# Shaping a minibinder for a hemerythrin-like protein

A single tyrosine is the only aromatic residue in an otherwise highly charged, mostly helical site on our target, a hemerythrin-like domain-containing protein from a Vulcanimicrobiota bacterium. Facing it is a three-helix minibinder of 67 residues. All structures and binding outcomes here are computed, not measured.

Target sequence: MDRESGYLRKAQTQIGPIMDAITLLKEDHRVVEALFKQVEECGAHAHETRKRLFERIDRELTIHSEVEESIFYPELKKRAIDRNNEHATEEVFEAFEEHANIKGMLSKLTDVKASDETYNAKLQVLSELVKQHVHEEEQTMFKQAQSLFTQNELMELGEKIAAKKKSLVGAGNDMQVHAIGLR

Starting binder: MIDEAYTLLGEAQELYYERNDLEAAFEILDRARILAEQLSDEEEYEELMMFYYSLYSRVEKEYEEEQ

A model of the two together, with the target as the first chain:
Amino acid sequence: MDRESGYLRKAQTQIGPIMDAITLLKEDHRVVEALFKQVEECGAHAHETRKRLFERIDRELTIHSEVEESIFYPELKKRAIDRNNEHATEEVFEAFEEHANIKGMLSKLTDVKASDETYNAKLQVLSELVKQHVHEEEQTMFKQAQSLFTQNELMELGEKIAAKKKSLVGAGNDMQVHAIGLR
Amino acid sequence: MIDEAYTLLGEAQELYYERNDLEAAFEILDRARILAEQLSDEEEYEELMMFYYSLYSRVEKEYEEEQ
């Protein structure tokens, strides 16, 4: 059997988990990782390309961290506390602190020009902060969440996360375009 | 190649979540799938296609609800 046949059967059997919170959050991680890889592949003088990639990374991370902080982390912390899981509770606290570090670097990068001599170094530090944060989430926190939540609960959280993403953007800067028929 | 496909998946996410442009999201999803079929590593292909079907299913569900 070839790639297409085997994959279709496998994907069909996993349709349920595809819509859960952890799947959605991991998808965001993959997009940000690909953007950082493109930054690494930029030439030394590709300032405008690097700036556009950073602006995309900033937006992806801002939306991603907002849904984690407003939905996923609070629910995980509540469940961890209810189950006396001190390890998972501490992981949530650490994740908030890691988000603060990432937001600080995002702010520094926003405040300097892409031609600034420190821009590439700042991007590299941001990349390492994000890489470490993603690793901790996927290797530890998300596995704890899978043990603390049922699949149905993860799917419910996924729906809330998806709705929040639409709410954040729909109310944001692009709402004028979607006011439909407005020129 | 694989990074380009994930970038297209991110563009499809943007079209879905931020612009609610379901037709454009389907088009970008198809482009990502075509790139994915060129991957030689089966593990990379399978992981990327799980993302593809996750997003495709969400776009498709909303498209049908708008009818």
């Amino acid at each position: 059997m070839d790639r297409e046949s085997g994959y279709l059967r496998k994907a069909q059997t996993q349709i349920g988990p595809i819509m859960d919170a952890i799947t959605l959050l991991k998808e965001d991680h993959r997009v940000v990782e690909a953007l950082f890889k493109q930054v690494e592949e930029c030439g030394a003088h590709a300032h405008e390309t690097r700036k556009r990639l950073f602006e995309r990374i900033d937006r992806e991370l801002t939306i991603h961290s907002e849904v984690e902080e407003s939905i996923f982390y609070p629910e995980l912390k509540k469940r961890a506390i209810d189950r006396n899981n001190e390890h998972a509770t501490e992981e949530v606290f650490e994740a908030f602190e890691e988000h603060a570090n990432i937001k600080g670097m995002l702010s520094k990068l926003t405040d300097v020009k892409a031609s600034d001599e420190t821009y590439n170094a700042k991007l590299q530090v941001l990349s390492e902060l994000v890489k470490q944060h993603v690793h901790e989430e996927e290797q530890t926190m998300f596995k704890q969440a899978q043990s603390l939540f049922t699949q149905n609960e993860l799917m419910e959280l996924g729906e809330k996360i998806a709705a929040k993403k639409k709410s954040l953007v729909g109310a944001g800067n692009d709402m004028q375009v979607h006011a439909i028929g407005l020129r | 190649m694989i990074d380009e496909a994930y970038t297209l998946l991110g563009e499809a996410q943007e079209l879905y979540y931020e612009r609610n442009d379901l037709e454009a999201a389907f088009e970008i999803l198809d482009r990502a799938r075509i790139l994915a079929e060129q991957l030689s590593d089966e593990e990379e292909y399978e992981e990327l296609m799980m993302f593809y079907y996750s997003l495709y299913s969400r776009v498709e569900k909303e498209y049908e609800e708008e009818q």

Each mutant is built from, and compared with, the current lead, meaning the best design so far. Target residues are always labelled as such; all others are the binder's.

1. On helix 3, E46 grazes target Y7, while F51 rests against target E27 and V31. Do E46K and F51L give better affinity than the starting design has? No, predicted affinity is far poorer. The mutant finds no reliable docking position, so there are no contacts to show whether the charge reversal or the lost ring matters more.

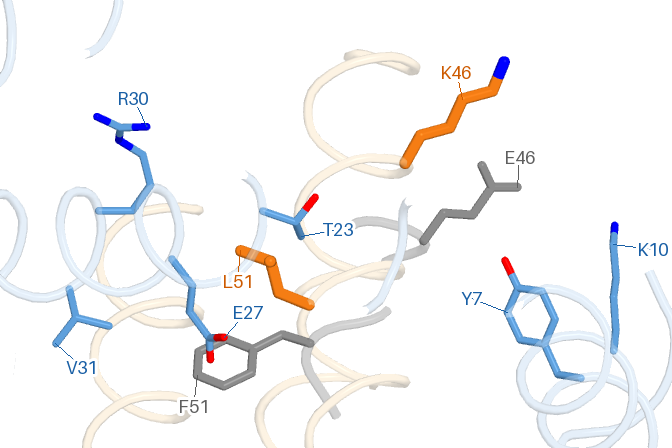
E46K and F51L near target Y7, K10, E27 and V31, with old side chains gray, new ones orange and target residues blue. Here and below, any dashes link polar atoms that lie close in one sampled model; the description keeps to bonds found in a majority of the models.

2. Y17 on helix 1 lies against target A162, K165 and K166, and Y45 on helix 3 against target R3 and Y7. Could Y17L with Y45D tighten the binder's grip? No, binding is expected to fall sharply. No convincing complex emerges, perhaps because two separate patches lose an aromatic ring at once.

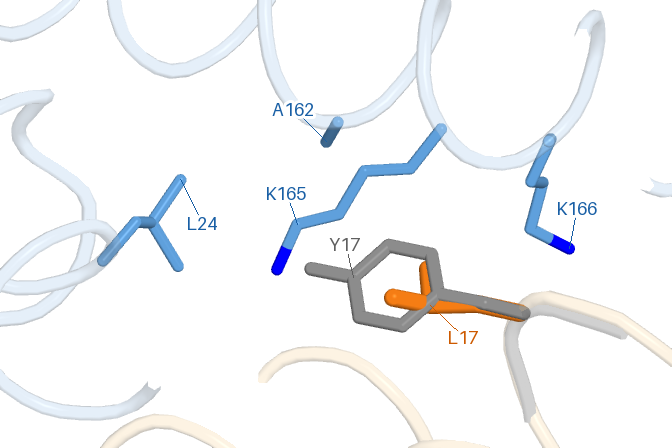
Y17L, laid onto the earlier design's pose, beside target A162, K165 and K166.

3. R19 on helix 1 has no lasting target partner, whereas Y45 meets target R3 and Y7, and F51 target E27 and V31. What do R19P, Y45K and F51L do to complex formation? It is predicted to be strongly disfavoured. The binder's placement becomes uncertain. Proline may disturb the end of helix 1, but its effect cannot be separated from the others.

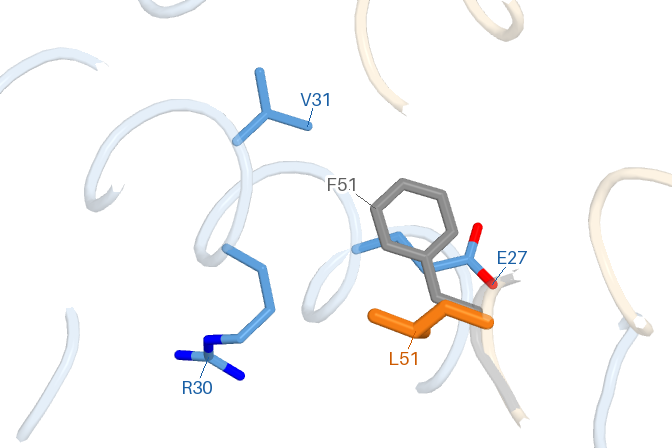
F51L, laid onto the earlier design's pose, beside target E27, R30 and V31.

4. E18 on helix 1 forms a salt bridge with target R59 and leans on target V169; E65 on helix 3 has no steady contact. Are E18A and E65A worth keeping? Yes, predicted binding improves greatly, and this becomes the current lead. A18 only brushes target V169, which Y17 now reaches, while A65 stays unengaged and E14 sits near the like-charged target E60. A smaller residue at 18 may let helix 1 settle better, though neither replacement is tested alone.

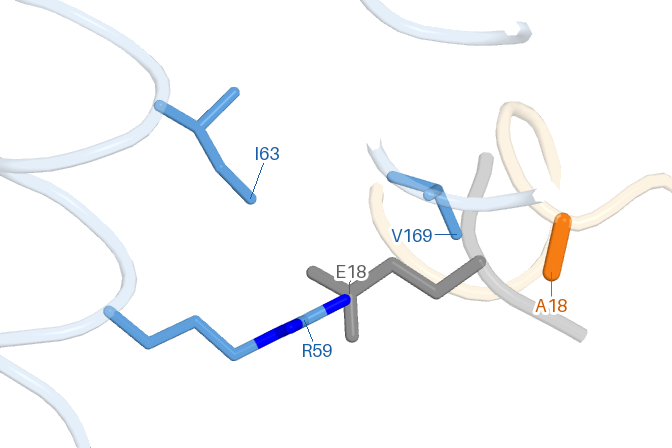
E18A among target R59, I63 and V169.

5. On helix 3, M50 touches target I15, and F51 still covers target E27 and V31. How would binding shift with M50E and F51L? It is predicted to weaken greatly. E50 finds no partner, L51 keeps only target E27, and D3 loses target A34. Reduced hydrophobic contact is a plausible cause, since glutamate is a poor match for isoleucine.

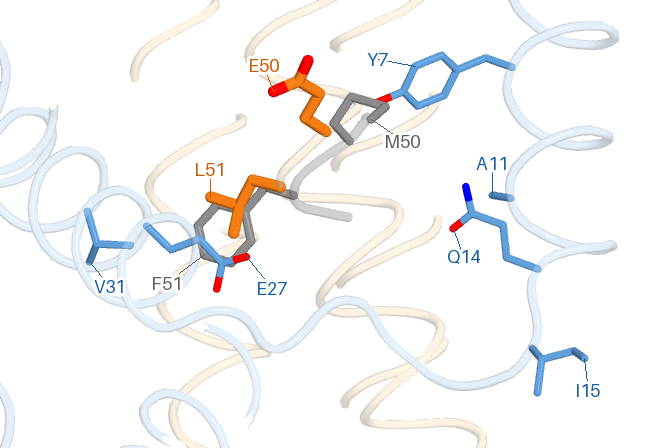
M50E and F51L near target I15, E27 and V31.

6. Alongside M50 on target I15 and F51 on target E27 and V31, helix 3 carries L55, with no steady target contact. Do M50R, F51L and L55V raise affinity? No, modelled affinity is much poorer, with no dependable bound arrangement. Charge of either sign may suit position 50 badly, and valine is a weaker helix former than leucine, but neither effect is isolated.

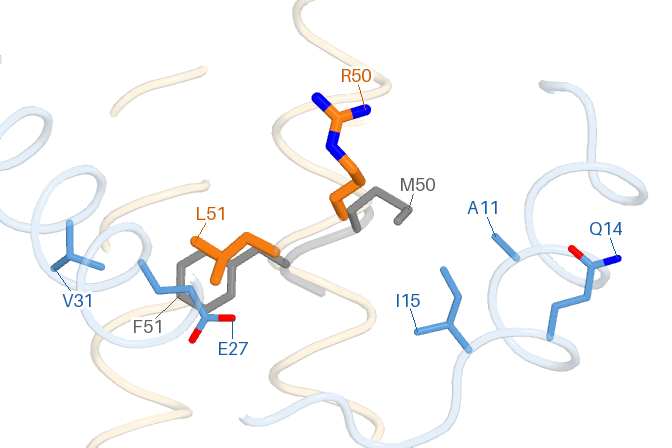
M50R and F51L beside target Q14, I15, E27 and V31.

7. L22 on helix 2 does not steadily touch the target. Could L22Y boost binding? No, it is predicted to reduce binding severely. The tyrosine just skims target K166, and E11 loses a salt bridge with target R56. The bulkier ring may disturb the binder's own packing while adding little at the interface.

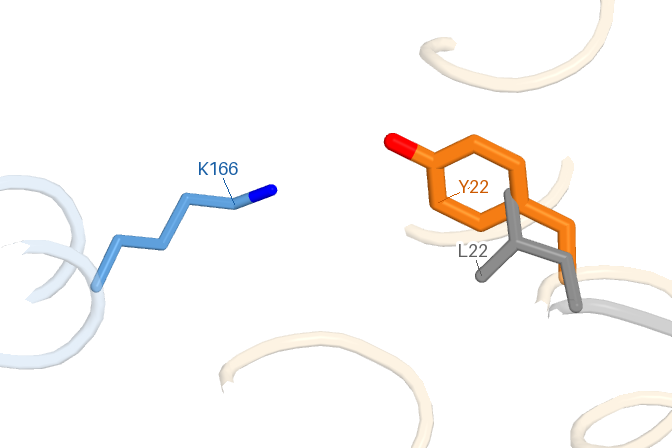
L22Y next to target K166.

8. D3 on helix 1 sits against target A34 and K37, close to the like-charged target E41. Y45 meets target R3 and Y7, while nearby L48 has no target partner. How do D3F, Y45K and L48A affect complex formation? It is predicted to be favoured, and all three join the current lead. F3 spreads across target E33, A34 and K37, K45 retains target Y7, and A48 remains unengaged. Trading charge repulsion for ring packing may outweigh the loss of E42's salt bridge to target R3, although no single replacement can claim the gain.

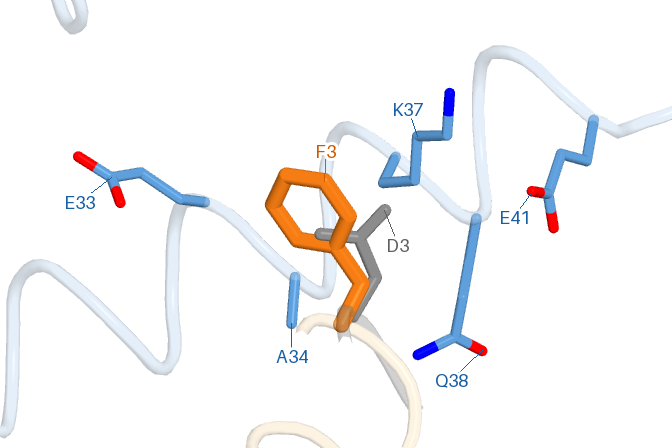
D3F among target E33, A34, K37 and E41.

9. E14 lies near target E60, E47 on helix 3 pairs with target R30, and F51 contacts target E27 and V31. Keep or toss E14R, E47Q and F51W? Toss; computed binding is far worse. R14 presses against target R56, exchanging one like-charge neighbour for another, and Q47 gives up the salt bridge. W51 adds contact with target R30, apparently too little to compensate.

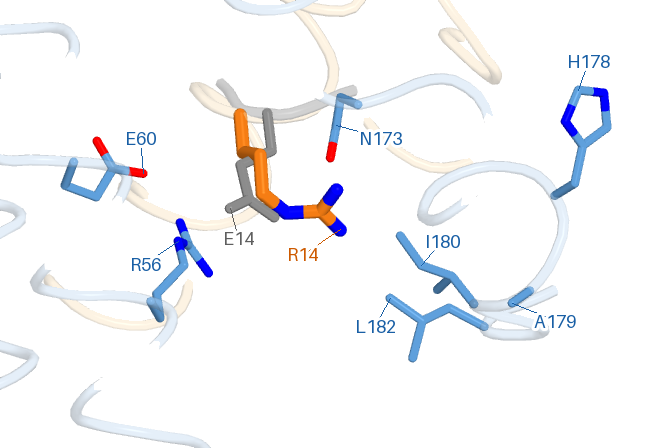
E14R near target R56 and E60.

10. On helix 3, Y53 nestles against target Y7, L8 and A11, while R58 touches target M19 and pairs with target E27. Which way would Y53K and R58F move binding? It is expected to weaken. F58 meets target P17 and M19, but K53 holds nothing. The binder shifts, K45 and M49 leave target Y7, and S54 loses its hydrogen bond to target E27. The missing ring and salt bridge could both contribute.

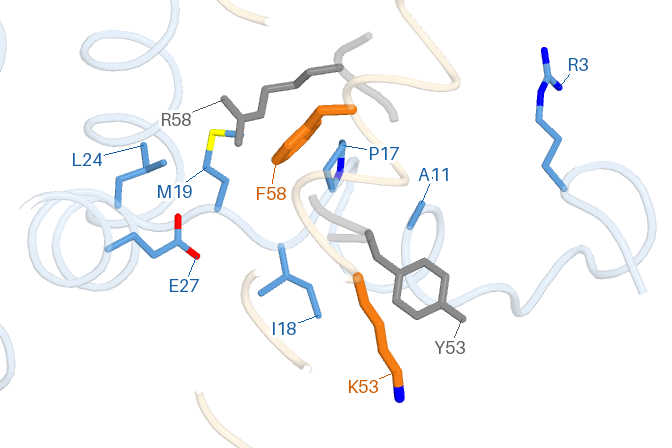
Y53K and R58F near target A11, P17, M19 and E27.

11. On helix 1, L15 has no lasting target contact, while Y17 spans target A162, K165, K166 and V169. Do L15K and Y17F improve on the current lead's affinity? No, predicted affinity drops steeply. F17 keeps all four partners and K15 gains none, while K45 loses target Y7 and Y53 loses target L8. The contacts at the replaced positions do not explain so large a drop.

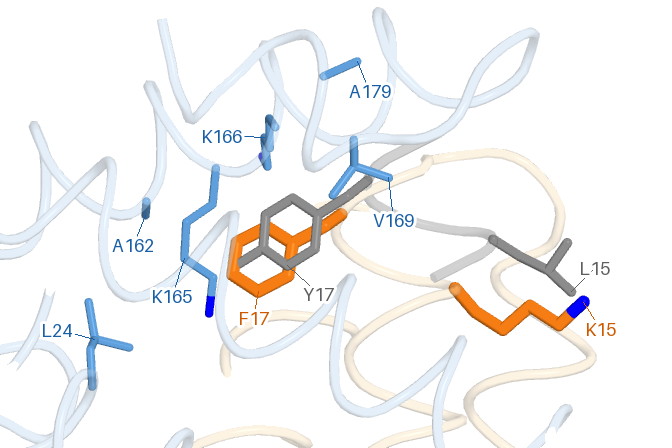
L15K and Y17F with target A162, K165, K166 and V169.

12. E11 on helix 1 makes only glancing contact with target R56. Could E11Y strengthen the hold? No, modelled binding declines. Y11 engages that arginine no more closely, the binder moves, and Y53 loses target L8. A negative charge may simply suit this neighbourhood better than a ring.

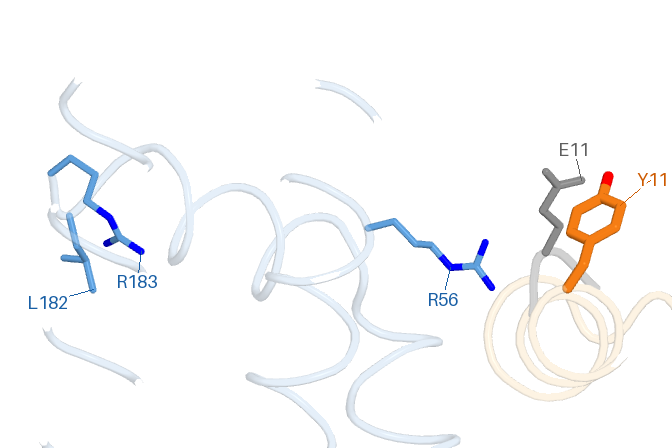
E11Y near target R56, L182 and R183.

13. Along helix 3, E46 now pairs with target K10, Y53 rests on target Y7, L8 and A11, and S57 has no steady partner. What happens to complex formation with E46K, Y53R and S57N? It is predicted to be heavily disfavoured. K46 and R53 disengage, and N57 merely brushes target I18. The shifted binder gains a hydrogen bond from N20 to target K166, but K45 and M49 leave target Y7. Added positive charge probably fits poorly near target K10.

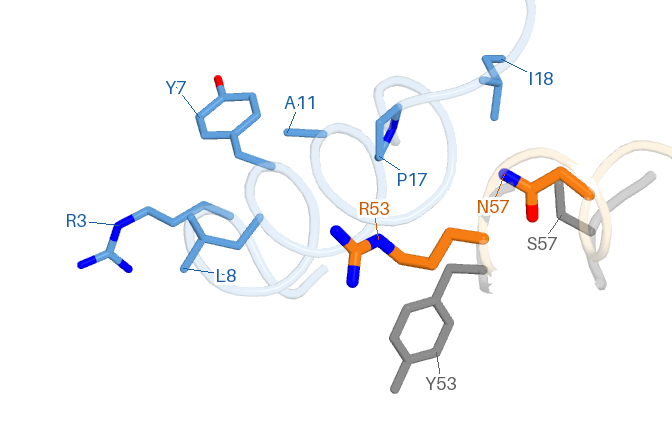
Y53R and S57N near target Y7, L8, A11 and I18.

14. F51 still lies against target E27 and V31. Is F51L on its own one to keep? Yes, predicted binding improves, making this the current lead. The binder repositions, with L51 against target K26, E27 and R30. G10 gains a backbone hydrogen bond to target R56, N20 bonds to target K166, and A18 settles onto target V169. The smaller side chain may allow a fit that outweighs losses such as R58's salt bridge to target E27. The earlier setbacks involving F51L thus likely reflect its companion replacements or the different background.

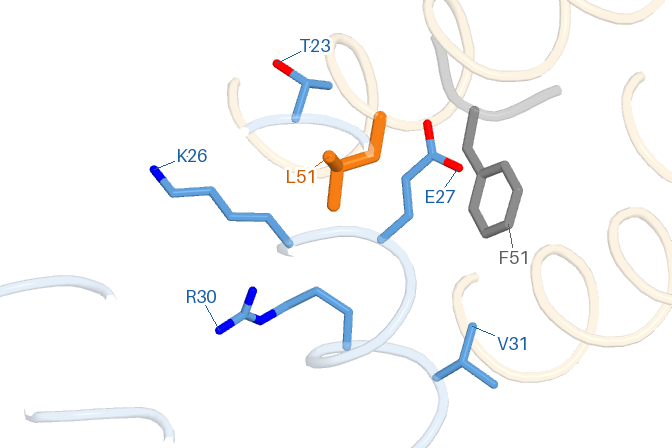
F51L among target K26, E27, R30 and V31.

15. On helix 1, Q13 hydrogen-bonds to target E27 and D28, Y17 covers target A162, K165 and K166, and A18 meets target V169. How would binding respond to Q13E, Y17W and A18L? It is predicted to weaken drastically, leaving no trustworthy bound structure. E13 would face two acidic residues, and the larger side chains may crowd the interface.

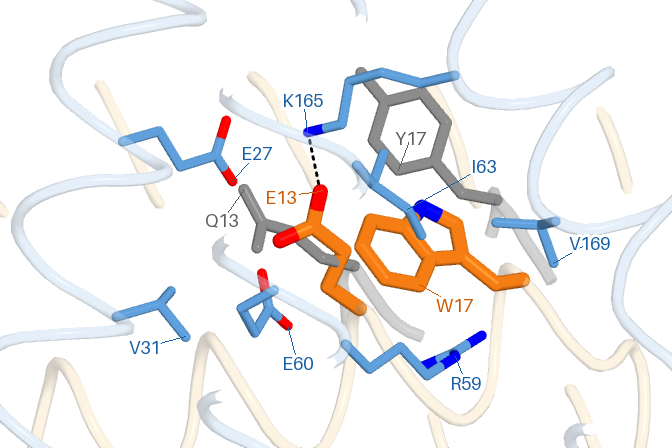
Q13E and Y17W near target E27, E60, K165 and V169.

16. Q13 hydrogen-bonds to the acidic target pair E27 and D28. Does Q13R give better affinity? No, predicted affinity is about equal, so the current lead stays. R13 forms salt bridges with target E27, D28 and E60 but approaches the positive target K165. Elsewhere, E14 and R58 gain salt bridges, while G10 loses its hydrogen bond and Y16 leaves target K166. Gains and losses seem to cancel.

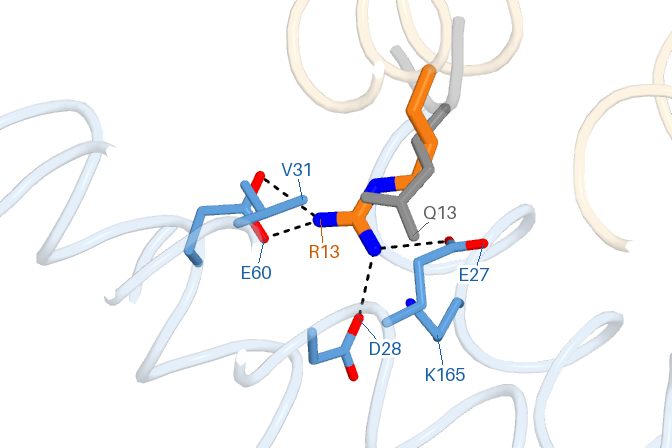
Q13R among target E27, D28, E60 and K165.

The best design overall is mutant 14, which carries D3F, E18A, Y45K, L48A, F51L and E65A and is predicted to bind far better than the start.

Final binder: MIFEAYTLLGEAQELYYARNDLEAAFEILDRARILAEQLSDEEEKEEAMMLYYSLYSRVEKEYEAEQ

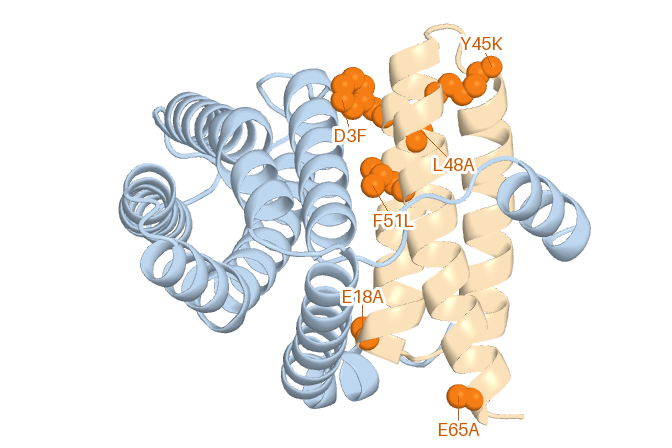
The final complex, with the target pale blue, the binder pale orange and side chains that differ from the start as orange spheres.

## What this target wants

The predictions favour an interface carried by helices 1 and 3. On helix 1, that means an aromatic ring at 3 against target E33, A34 and K37, tyrosine at 17 against target A162, K165 and K166, and a small residue at 18 beside target V169. Position 13 suits a hydrogen-bond donor, glutamine or arginine, facing target E27 and D28.

On helix 3, the favoured design has leucine at 51, serine at 54 bonding to target I18 and E27, and tyrosines at 53 and 56 against target K10 and Y7. Complementary charges complete the interface: E14 with target R59, E47 with target R30, R58 and K61 with target E159, and E62 with target K166.

The predictions argue directly against tyrosine at 11 or 22. Charge at 50, positive charge at 14, 46 or 53, and replacing Y17 also look unfavourable, but those warnings, like the preferences at 3 and 18, rest on combined replacements. As F51L shows, a replacement can fare differently when tried alone.